# Side-chain swaps in an antibody Fv against ribosomal protein bL21

An arginine flanked by a tyrosine and a valine marks one strand of the site, which runs on into a lysine-rich loop. The target is bL21, a protein of the bacterial large ribosomal subunit, and the binder is an antibody Fv. All structures and changes in binding described here are computed, not measured.

Target sequence: MYAVVETGGKQYRVQEGDVIQVEKLAVNEGEVVSLDVIALGKDGKVFVGEELANVKVNAKVVSHGKGKKVIVFKYKPKKDYRRKQGHRQPYTELVIETVEG

Starting design: VH: QVQLQQSGPRLVRPSQTLSLTCAISGDFIDFAGMAYSWIRQSPSRGLEWLGRTTPNGAFTNDYAVSVKSRITVNPDTSRNQFTLQLNSVTPEDTALYYCARAKLFSKGNVRLRSFYWGQGTLVTVSS VL: QSALTQPASVSGSPGQSITISCTGTSSDIGDNDDVNWYQQHPDKAPKVLLYEVSKRPSGVSSRFSGSKSGNTASLTISGLQAEDQADYHCSSETDDDEWVFGGGTKLTVL

In silico complex, binder last:
């Protein structure tokens, strides 16, 4: 059994015990959050929409940090310079504690 | 249990594309918190990381500078596998090729990391 | 030339402790906790011994321990046994998401 959750404009396929990095959440370390569920995979079937009414995914906040570089292109008009700028995105590390459905 | 099974040709001609496949069993390739890599080993260079695909919402790819112009790593969620394509090979690309997975996960309150290697594929680049 | 420096060989007698070093830059080792160690017996795939400097996967003996000081990571094998005779590799995953390896160390058990 797995769930597809959405946070920060991205979707994550998760099972209980998985560790994921998401867009930073304003929640303290050690606290539990409910994640928005957009699909549940169970017994070879996928459930969506109103079928998710009783589906819950809870995750524990493990840490906050800055993660991988985000490449941002900036135009520089003078020459054929590659116009990359590295920028680390703030993230929240979560452990998926429960997937209920 | 997770297993990585490699397949692909063992002989490739110079200037052609080397293609290898790594199939995952026991887990889904698109579960977040994993890194799927291609690594090769030769007597002259030892172990050499080539590149990886990482599922974290979507797949992102990272490649070693030495091969970045020639390499592609492709995840395929429908077949639960990932592939290596290395273009324009030369005899210097002769090596034992491994796929590997690293996953960070939690069991109770303990964070763990699991590592799995494929069985290896010796690829010879020769006319 | 390997990005991480390991001694080419190390030897020890059964029951002794030995240490294998892995030296890199501050970005590869000093400021980086994604340092791993692998054991490789002849004609076998590498097996992970340690990750994140000192953490052991399930099934790895507590005789294998790791540490880091400055730009040098260390693998220590205590209570050396004949089956520990193998090649040992270190690796690091950098902020640029590259994995770099040491040149490998051949351990001989005397």
């Amino acid at each position: 059994m797995y769930a597809v959750v959405e946070t920060g404009g991205k979707q994550y396929r998760v099972q209980e015990g998985d560790v994921i990095q998401v867009e930073k959440l304003a929640v303290n370390e050690g606290e539990v959050v409910s994640l928005d569920v957009i699909a549940l995979g169970k017994d070879g079937k996928v459930f969506v929409g109103e079928e998710l009414a009783n589906v819950k995914v809870n995750a524990k906040v493990v840490s906050h940090g800055k993660g991988k570089k985000v490449i941002v292109f900036k135009y520089k008009p003078k020459k054929d310079y590659r116009r990359k700028q590295g920028h680390r995105q703030p993230y929240t590390e979560l452990v998926i504690e429960t997937v209920e459905g | 249990q997770v297993q990585l099974q490699q397949s692909g040709p063992r002989l490739v001609r110079p200037s052609q594309t080397l293609s290898l496949t790594c199939a995952i069993s026991g887990d889904f390739i698109d579960f977040a918190g994993m890194a799927y890599s291609w690594i090769r080993q030769s007597p002259s260079r030892g172990l050499e990381w080539l590149g990886r695909t990482t599922p974290n919402g979507a797949f992102t790819n990272d490649y070693a500078v030495s091969v970045k112009s020639r390499i592609t790593v492709n995840p395929d969620t429908s077949r639960n596998q990932f592939t290596l394509q290395l273009n324009s090979v030369t005899p210097e690309d002769t090596a034992l090729y491994y796929c590997a997975r690293a996953k960070l996960f939690s069991k109770g309150n303990v964070r763990l990391r699991s590592f799995y290697w494929g069985q290896g594929t010796l690829v010879t680049v020769s006319s | 030339q390997s990005a991480l420096t390991q001694p080419a060989s190390v030897s020890g007698s059964p029951g002794q402790s030995i240490t294998i070093s892995c030296t890199g830059t501050s970005s590869d080792i000093g400021d980086n906790d994604d340092v791993n160690w692998y054991q490789q017996h002849p004609d076998k795939a590498p097996k992970v011994l340690l990750y994140e400097v000192s953490k052991r996967p399930s099934g790895v003996s507590s005789r294998f321990s790791g540490s880091k000081s400055g730009n040098t990571a260390s693998l220590t094998i205590s209570g050396l046994q004949a089956e520990d005779q193998a090649d040992y590799h270190c690796s690091s995953e950098t902020d640029d998401d590259e994995w770099v390896f040491g040149g490998g160390t051949k351990l001989t058990v005397l």

Residues are numbered sequentially along each chain, not by an antibody scheme. Each round is compared with the running best, initially the starting design, which has no reliable modelled position on the target.

## Heavy-chain T54W + light-chain D96R

Bearing heavy-chain T54W + light-chain D96R, the binder is predicted to bind less strongly. One swap puts a bulky indole in CDR-H2, and the other reverses a charge in CDR-L3. Neither version can be placed with confidence, so contacts cannot explain the loss. The starting design stays.

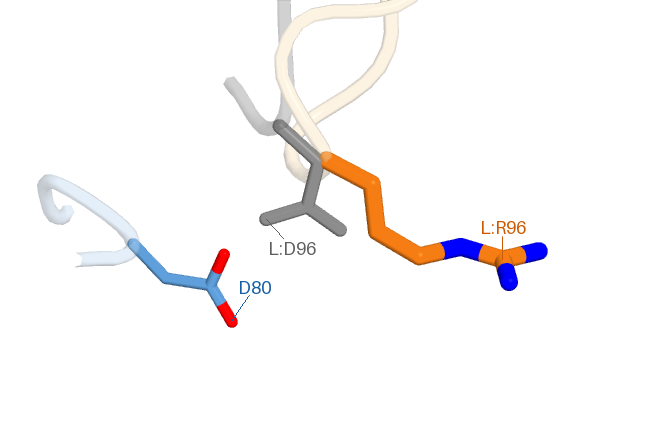
Light-chain D96R near target Asp80, with the old binder laid onto the new pose (old side chain gray, new side chain orange, target residues blue). Here and below, any dashes link polar atoms that lie close in one sampled model; the discussion ignores those that don't recur across predictions.

## Heavy-chain M34T + A58E

Predicted affinity following heavy-chain M34T + A58E turns out higher. The Fv now takes a credible pose, in which Glu58 of CDR-H2 forms a salt bridge with target Lys10 and Thr34 of CDR-H1 grazes target Val72. The new charge pair, the shorter side chain at 34, or both may be responsible. Both swaps are carried forward.

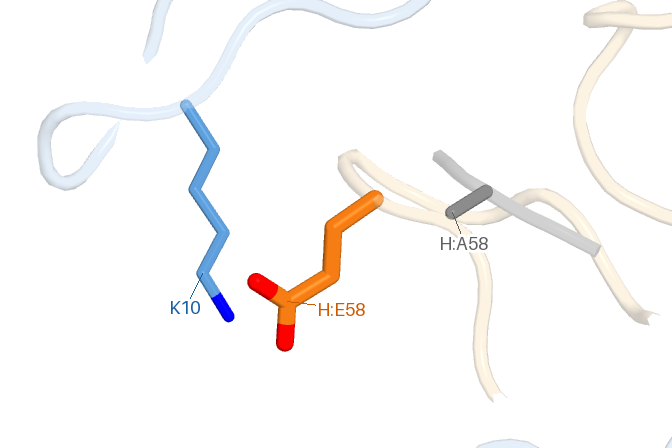
Heavy-chain A58E beside target Lys10.

## Heavy-chain G33W + G57T

The computed effect of heavy-chain G33W + G57T on binding is strongly negative. In the running best, Gly33 lies lightly against target Val19 and Val72, and Gly57 against target Lys10, Gln11 and Tyr12. The variant has no dependable pose. Glycine fits tight spaces and unusual backbone angles, so either loop may need it, though the paired swaps cannot show which. Neither is kept.

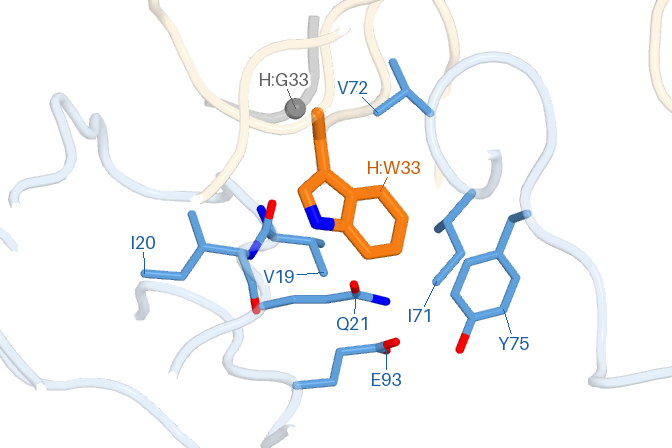
Heavy-chain G33W among target Val19, Ile20, Gln21, Ile71 and Val72.

## Light-chain D31F

The light-chain D31F variant is about level with the running best in predicted binding. Neither aspartate nor phenylalanine at this CDR-L1 position makes lasting contact, which probably explains why so large a chemical change is tolerated. Target Lys74 loses its packing with light-chain Asp34 and its hydrogen bond from the light-chain Thr94 backbone, at no evident cost. The swap is not kept.

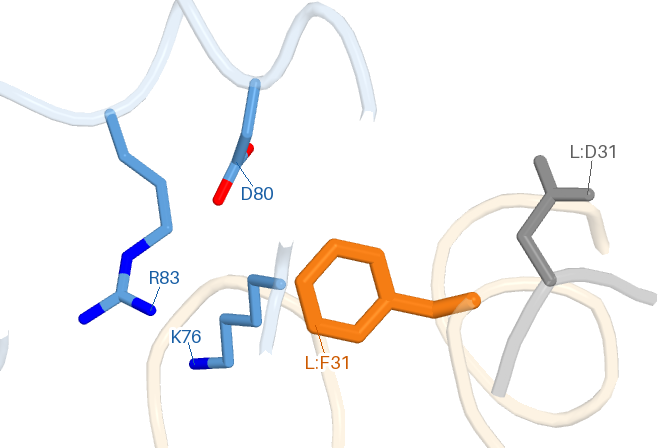
Light-chain D31F with target Lys76, Asp80 and Arg83, the old binder laid onto the new pose.

## Heavy-chain D30S + light-chain T94E

Bearing heavy-chain D30S + light-chain T94E, the binder is expected to bind far less strongly. Beforehand, heavy-chain Asp30 rests against target Arg13 in a salt bridge, and the light-chain Thr94 backbone hydrogen-bonds to target Lys74. Afterwards the placement is uncertain. Serine cannot supply the charge that pairs with the arginine, a plausible cause, but the longer glutamate may also disturb CDR-L3. Both swaps are dropped.

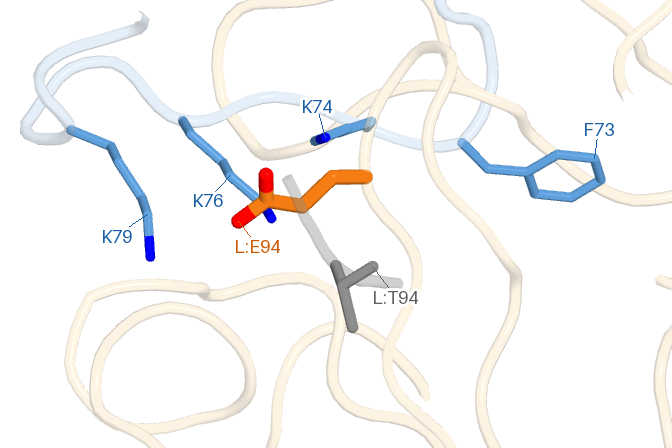
Light-chain T94E with target Phe73, Lys74, Lys76 and Lys79, the variant laid onto the earlier pose.

## Heavy-chain R52Y

Modelled affinity following heavy-chain R52Y turns out much lower. Arg52 in CDR-H2 only brushes target Phe73, yet with tyrosine there the complex has no trustworthy arrangement. So light a contact does not account for the loss; the arginine may help shape the binder's own loops. It stays.

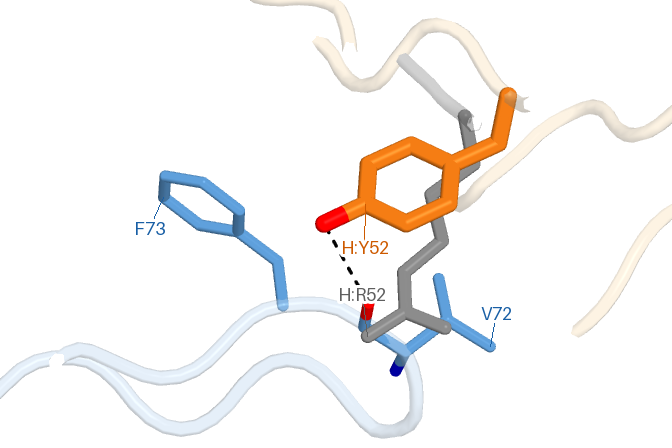
Heavy-chain R52Y near target Val72 and Phe73.

## Heavy-chain N56L

The effect of heavy-chain N56L on predicted binding is negative. Asn56 in CDR-H2 lies against target Tyr12 and hydrogen-bonds to the backbone of target Gln21. Leucine is similar in size but lacks the amide, and the variant cannot be placed reliably. The missing hydrogen bond is a likely reason, and the asparagine is retained.

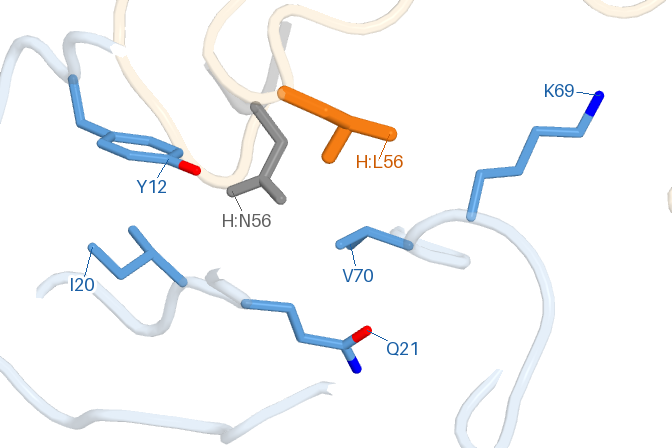
Heavy-chain N56L with target Tyr12, Ile20, Gln21, Lys69 and Val70.

## Heavy-chain T34Q

The heavy-chain T34Q variant is predicted to be a far weaker binder than the running best. Thr34 has only a glancing contact with target Val72, but glutamine leaves the Fv without a convincing pose. With little direct contact to lose, the cause may lie in how a longer side chain fits within CDR-H1. Threonine stays.

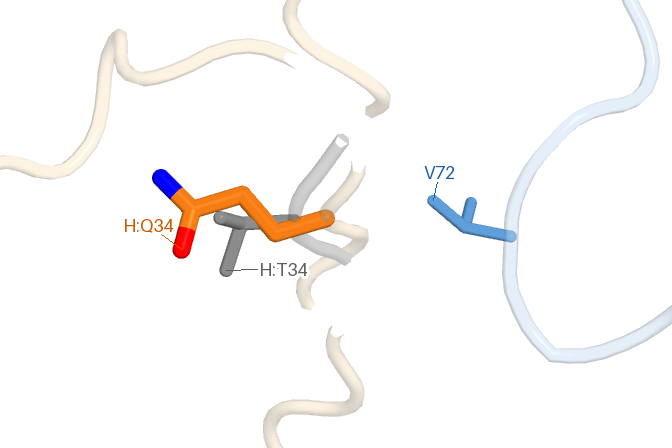
Heavy-chain T34Q beside target Val72.

## Heavy-chain D30Q

Bearing heavy-chain D30Q, the binder is computed to bind much less strongly. Aspartate offers both packing and a salt bridge to target Arg13, whereas with the longer, neutral glutamine no clear pose emerges. This swap stands alone and agrees with the earlier round containing D30S, suggesting that the negative charge matters. Heavy-chain Asp30 is kept.

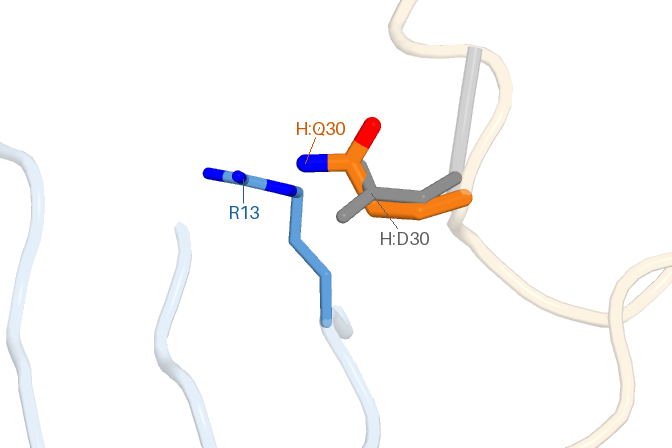
Heavy-chain D30Q beside target Arg13, the variant laid onto the earlier pose.

## Heavy-chain F28D

Predicted affinity following heavy-chain F28D turns out lower. Phe28 in CDR-H1 lies against target Tyr2 and Arg13. Aspartate still meets the arginine and adds a salt bridge to it, but leaves the tyrosine, and the pose moves. Heavy-chain Glu58 loses its bridge to target Lys10, while light-chain Asp34 and Glu93 come away from target Lys74. An extra charge pair apparently cannot replace the ring's broad surface, and the swap is dropped.

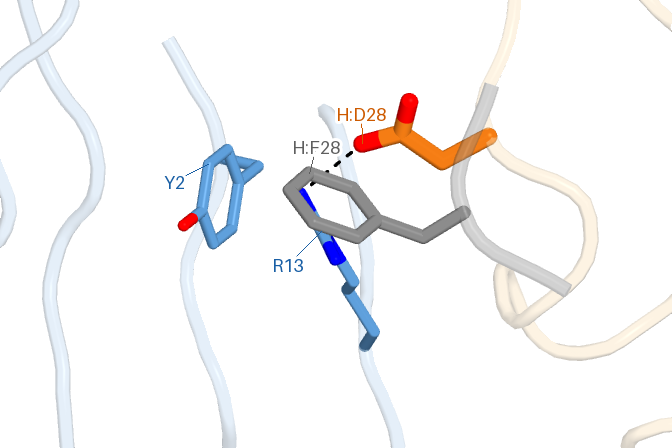
Heavy-chain F28D with target Tyr2 and Arg13.

## Heavy-chain T34L

The modelled effect of heavy-chain T34L on binding is negative. Leucine gives up threonine's light touch on target Val72, and the Fv shifts. Heavy-chain Ala35 no longer rests on that valine, and heavy-chain Ser106 loses its backbone hydrogen bond with target Gly17 and its packing on target Val95. Since polar glutamine and nonpolar leucine both fall behind, size or shape seems to count more than polarity. Threonine again stays.

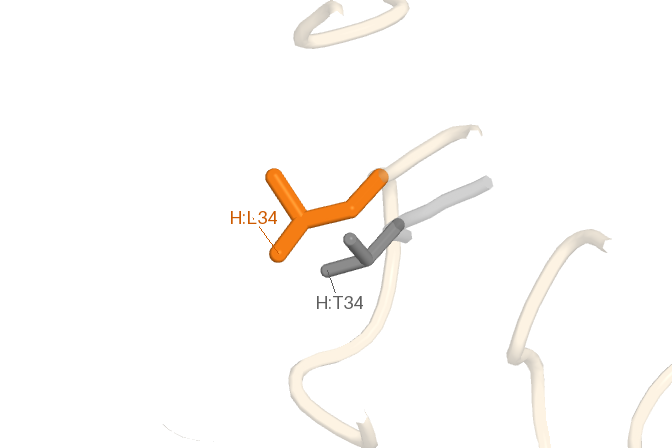
Heavy-chain T34L, with no target residue close enough to be drawn.

## Heavy-chain S106Y

The heavy-chain S106Y variant is predicted to be a stronger binder than the running best. This CDR-H3 position keeps its backbone hydrogen bond with target Gly17 and its contact with target Val95, and the ring now reaches target Val19 too. Heavy-chain Asn56 also gains packing on target Ile71.

Salt bridges disappear between light-chain Asp95 and target Lys76, and between light-chain Asp97 and target Arg83. Covering more nonpolar surface appears to outweigh them, perhaps because exposed charge pairs compete with water. The swap is carried forward.

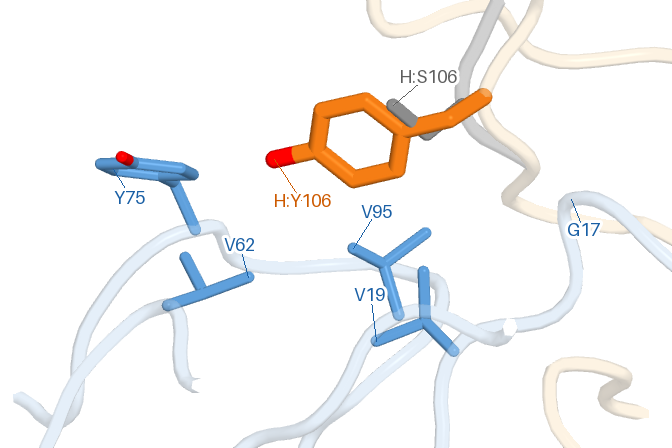
Heavy-chain S106Y with target Gly17, Val19, Val62, Tyr75 and Val95.

## Heavy-chain A35L + L104Y

Bearing heavy-chain A35L + L104Y, the binder is expected to bind more strongly. Beforehand, Ala35 in CDR-H1 sits on target Val72 and Phe73, and Leu104 in CDR-H3 on target Val19 and Val72. Afterwards the pose differs: heavy-chain Leu35 has no persistent contact, and heavy-chain Tyr104 lies against target Lys74. Heavy-chain Arg52 and Arg113 stop packing on target Phe73, and the latter arginine loses its hydrogen bond to the target Val72 backbone.

An aromatic ring suits lysine's long, positively charged side chain, which may help. With two swaps and a rearranged interface, however, neither can take the credit. Both are carried forward.

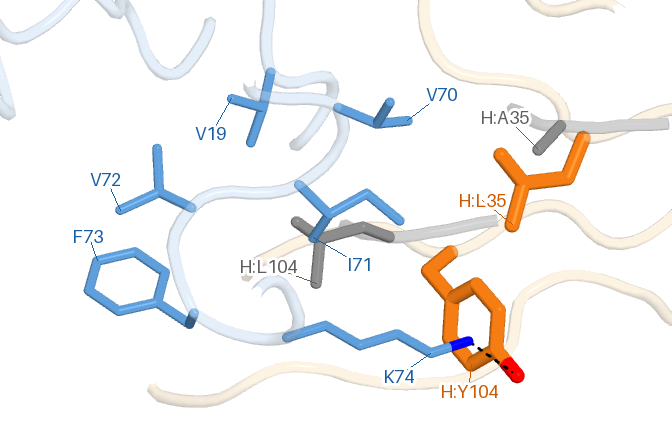
Heavy-chain A35L + L104Y with target Val19, Val70, Ile71, Val72, Phe73 and Lys74.

## Heavy-chain G33I + N56L

Computed affinity following heavy-chain G33I + N56L turns out far lower. Where Gly33 skims target Val19 and Ile71, isoleucine presses on target Val19, Ile20 and Gln21. Leucine at 56 gives up asparagine's packing on target Tyr12 and Gln21 and its hydrogen bond to the latter's backbone, leaving faint contact with those residues and target Lys10.

The Fv moves, separating heavy-chain Glu58 from target Lys10 and heavy-chain Tyr104 from target Lys74. N56L is already unfavorable alone, and bulk at 33 may add to the damage by wedging the surfaces apart. Neither swap is kept.

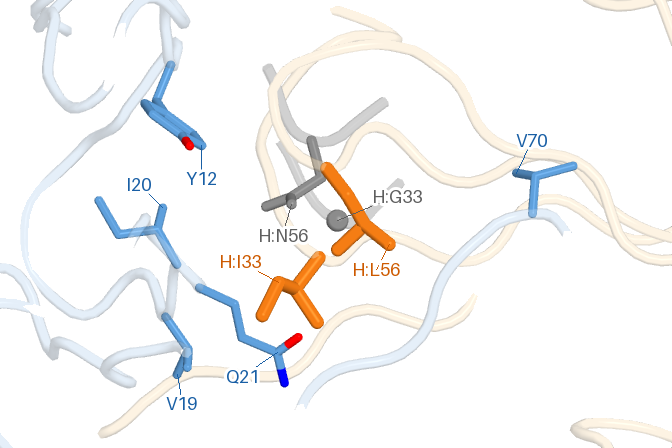
Heavy-chain G33I + N56L with target Tyr12, Val19, Ile20, Gln21 and Val70.

## Heavy-chain E58Q

The predicted effect of heavy-chain E58Q on binding is roughly neutral. The salt bridge with target Lys10 fades to a slight touch, while heavy-chain Leu35 gains packing on target Ile71. The charge therefore seems dispensable in this setting, although that does not settle which swap drives the gain from M34T + A58E. Glutamate stays.

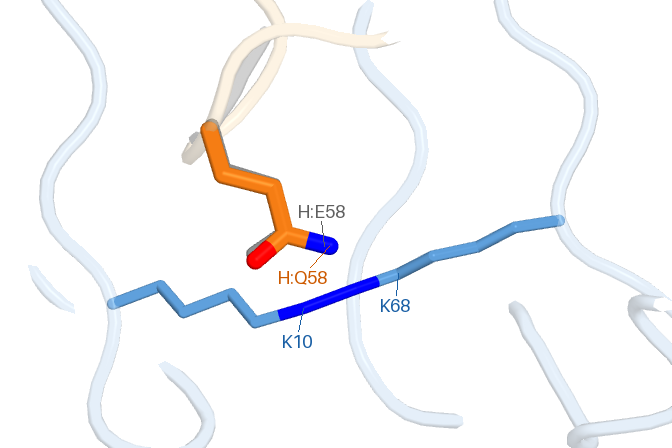
Heavy-chain E58Q with target Lys10 and Lys68.

## Heavy-chain M34T + A35L + A58E + L104Y + S106Y

The best design of the series combines these five swaps and ranks far above the start in predicted binding. Its interface is modelled with moderate confidence, so individual contacts remain tentative.

Final design: VH: QVQLQQSGPRLVRPSQTLSLTCAISGDFIDFAGTLYSWIRQSPSRGLEWLGRTTPNGEFTNDYAVSVKSRITVNPDTSRNQFTLQLNSVTPEDTALYYCARAKYFYKGNVRLRSFYWGQGTLVTVSS VL: QSALTQPASVSGSPGQSITISCTGTSSDIGDNDDVNWYQQHPDKAPKVLLYEVSKRPSGVSSRFSGSKSGNTASLTISGLQAEDQADYHCSSETDDDEWVFGGGTKLTVL

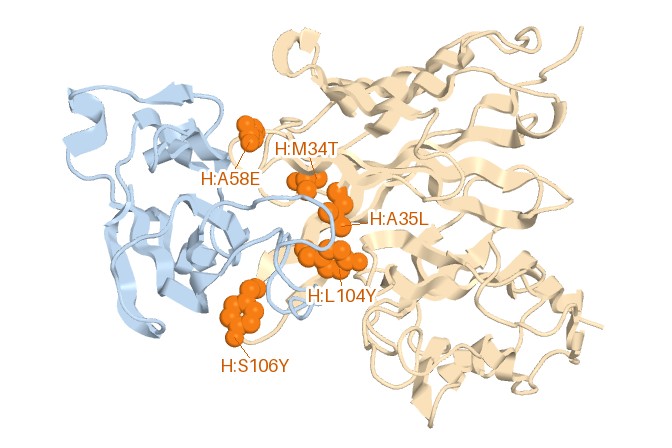
The whole final complex, target pale blue and binder pale orange, with side chains that differ from the start as orange spheres.

## What bL21 wants from a binder

The predictions favor a CDR-H1 that surrounds target Arg13: an aromatic ring at heavy-chain 28 and aspartate at 30, alongside Phe31 packing and an Ala32 backbone hydrogen bond. They also prefer short threonine at heavy-chain 34, arginine at 52, and asparagine at 56 to bond with the target Gln21 backbone.

In CDR-H3, they favor tyrosine at 106, which in the final model covers target Phe73 and Val95 while its backbone pairs with target Gly17. Heavy-chain Tyr104 is supported only together with Leu35. Other modelled salt bridges remain untested by direct swaps: heavy-chain Lys103 and Arg113 to target Asp18, heavy-chain Asp62 to target Lys68, and light-chain Asp34 and Asp97 to target Lys74 and Lys84, respectively.

Light-chain 31 tolerates phenylalanine, and heavy-chain 58 tolerates glutamine. On the heavy chain, the predictions argue against neutralizing 30, lengthening 34, removing the amide at 56, or trading the ring at 28 for another salt bridge. Replacing heavy-chain Gly33 or Gly57 also looks risky, though that evidence comes only from paired swaps.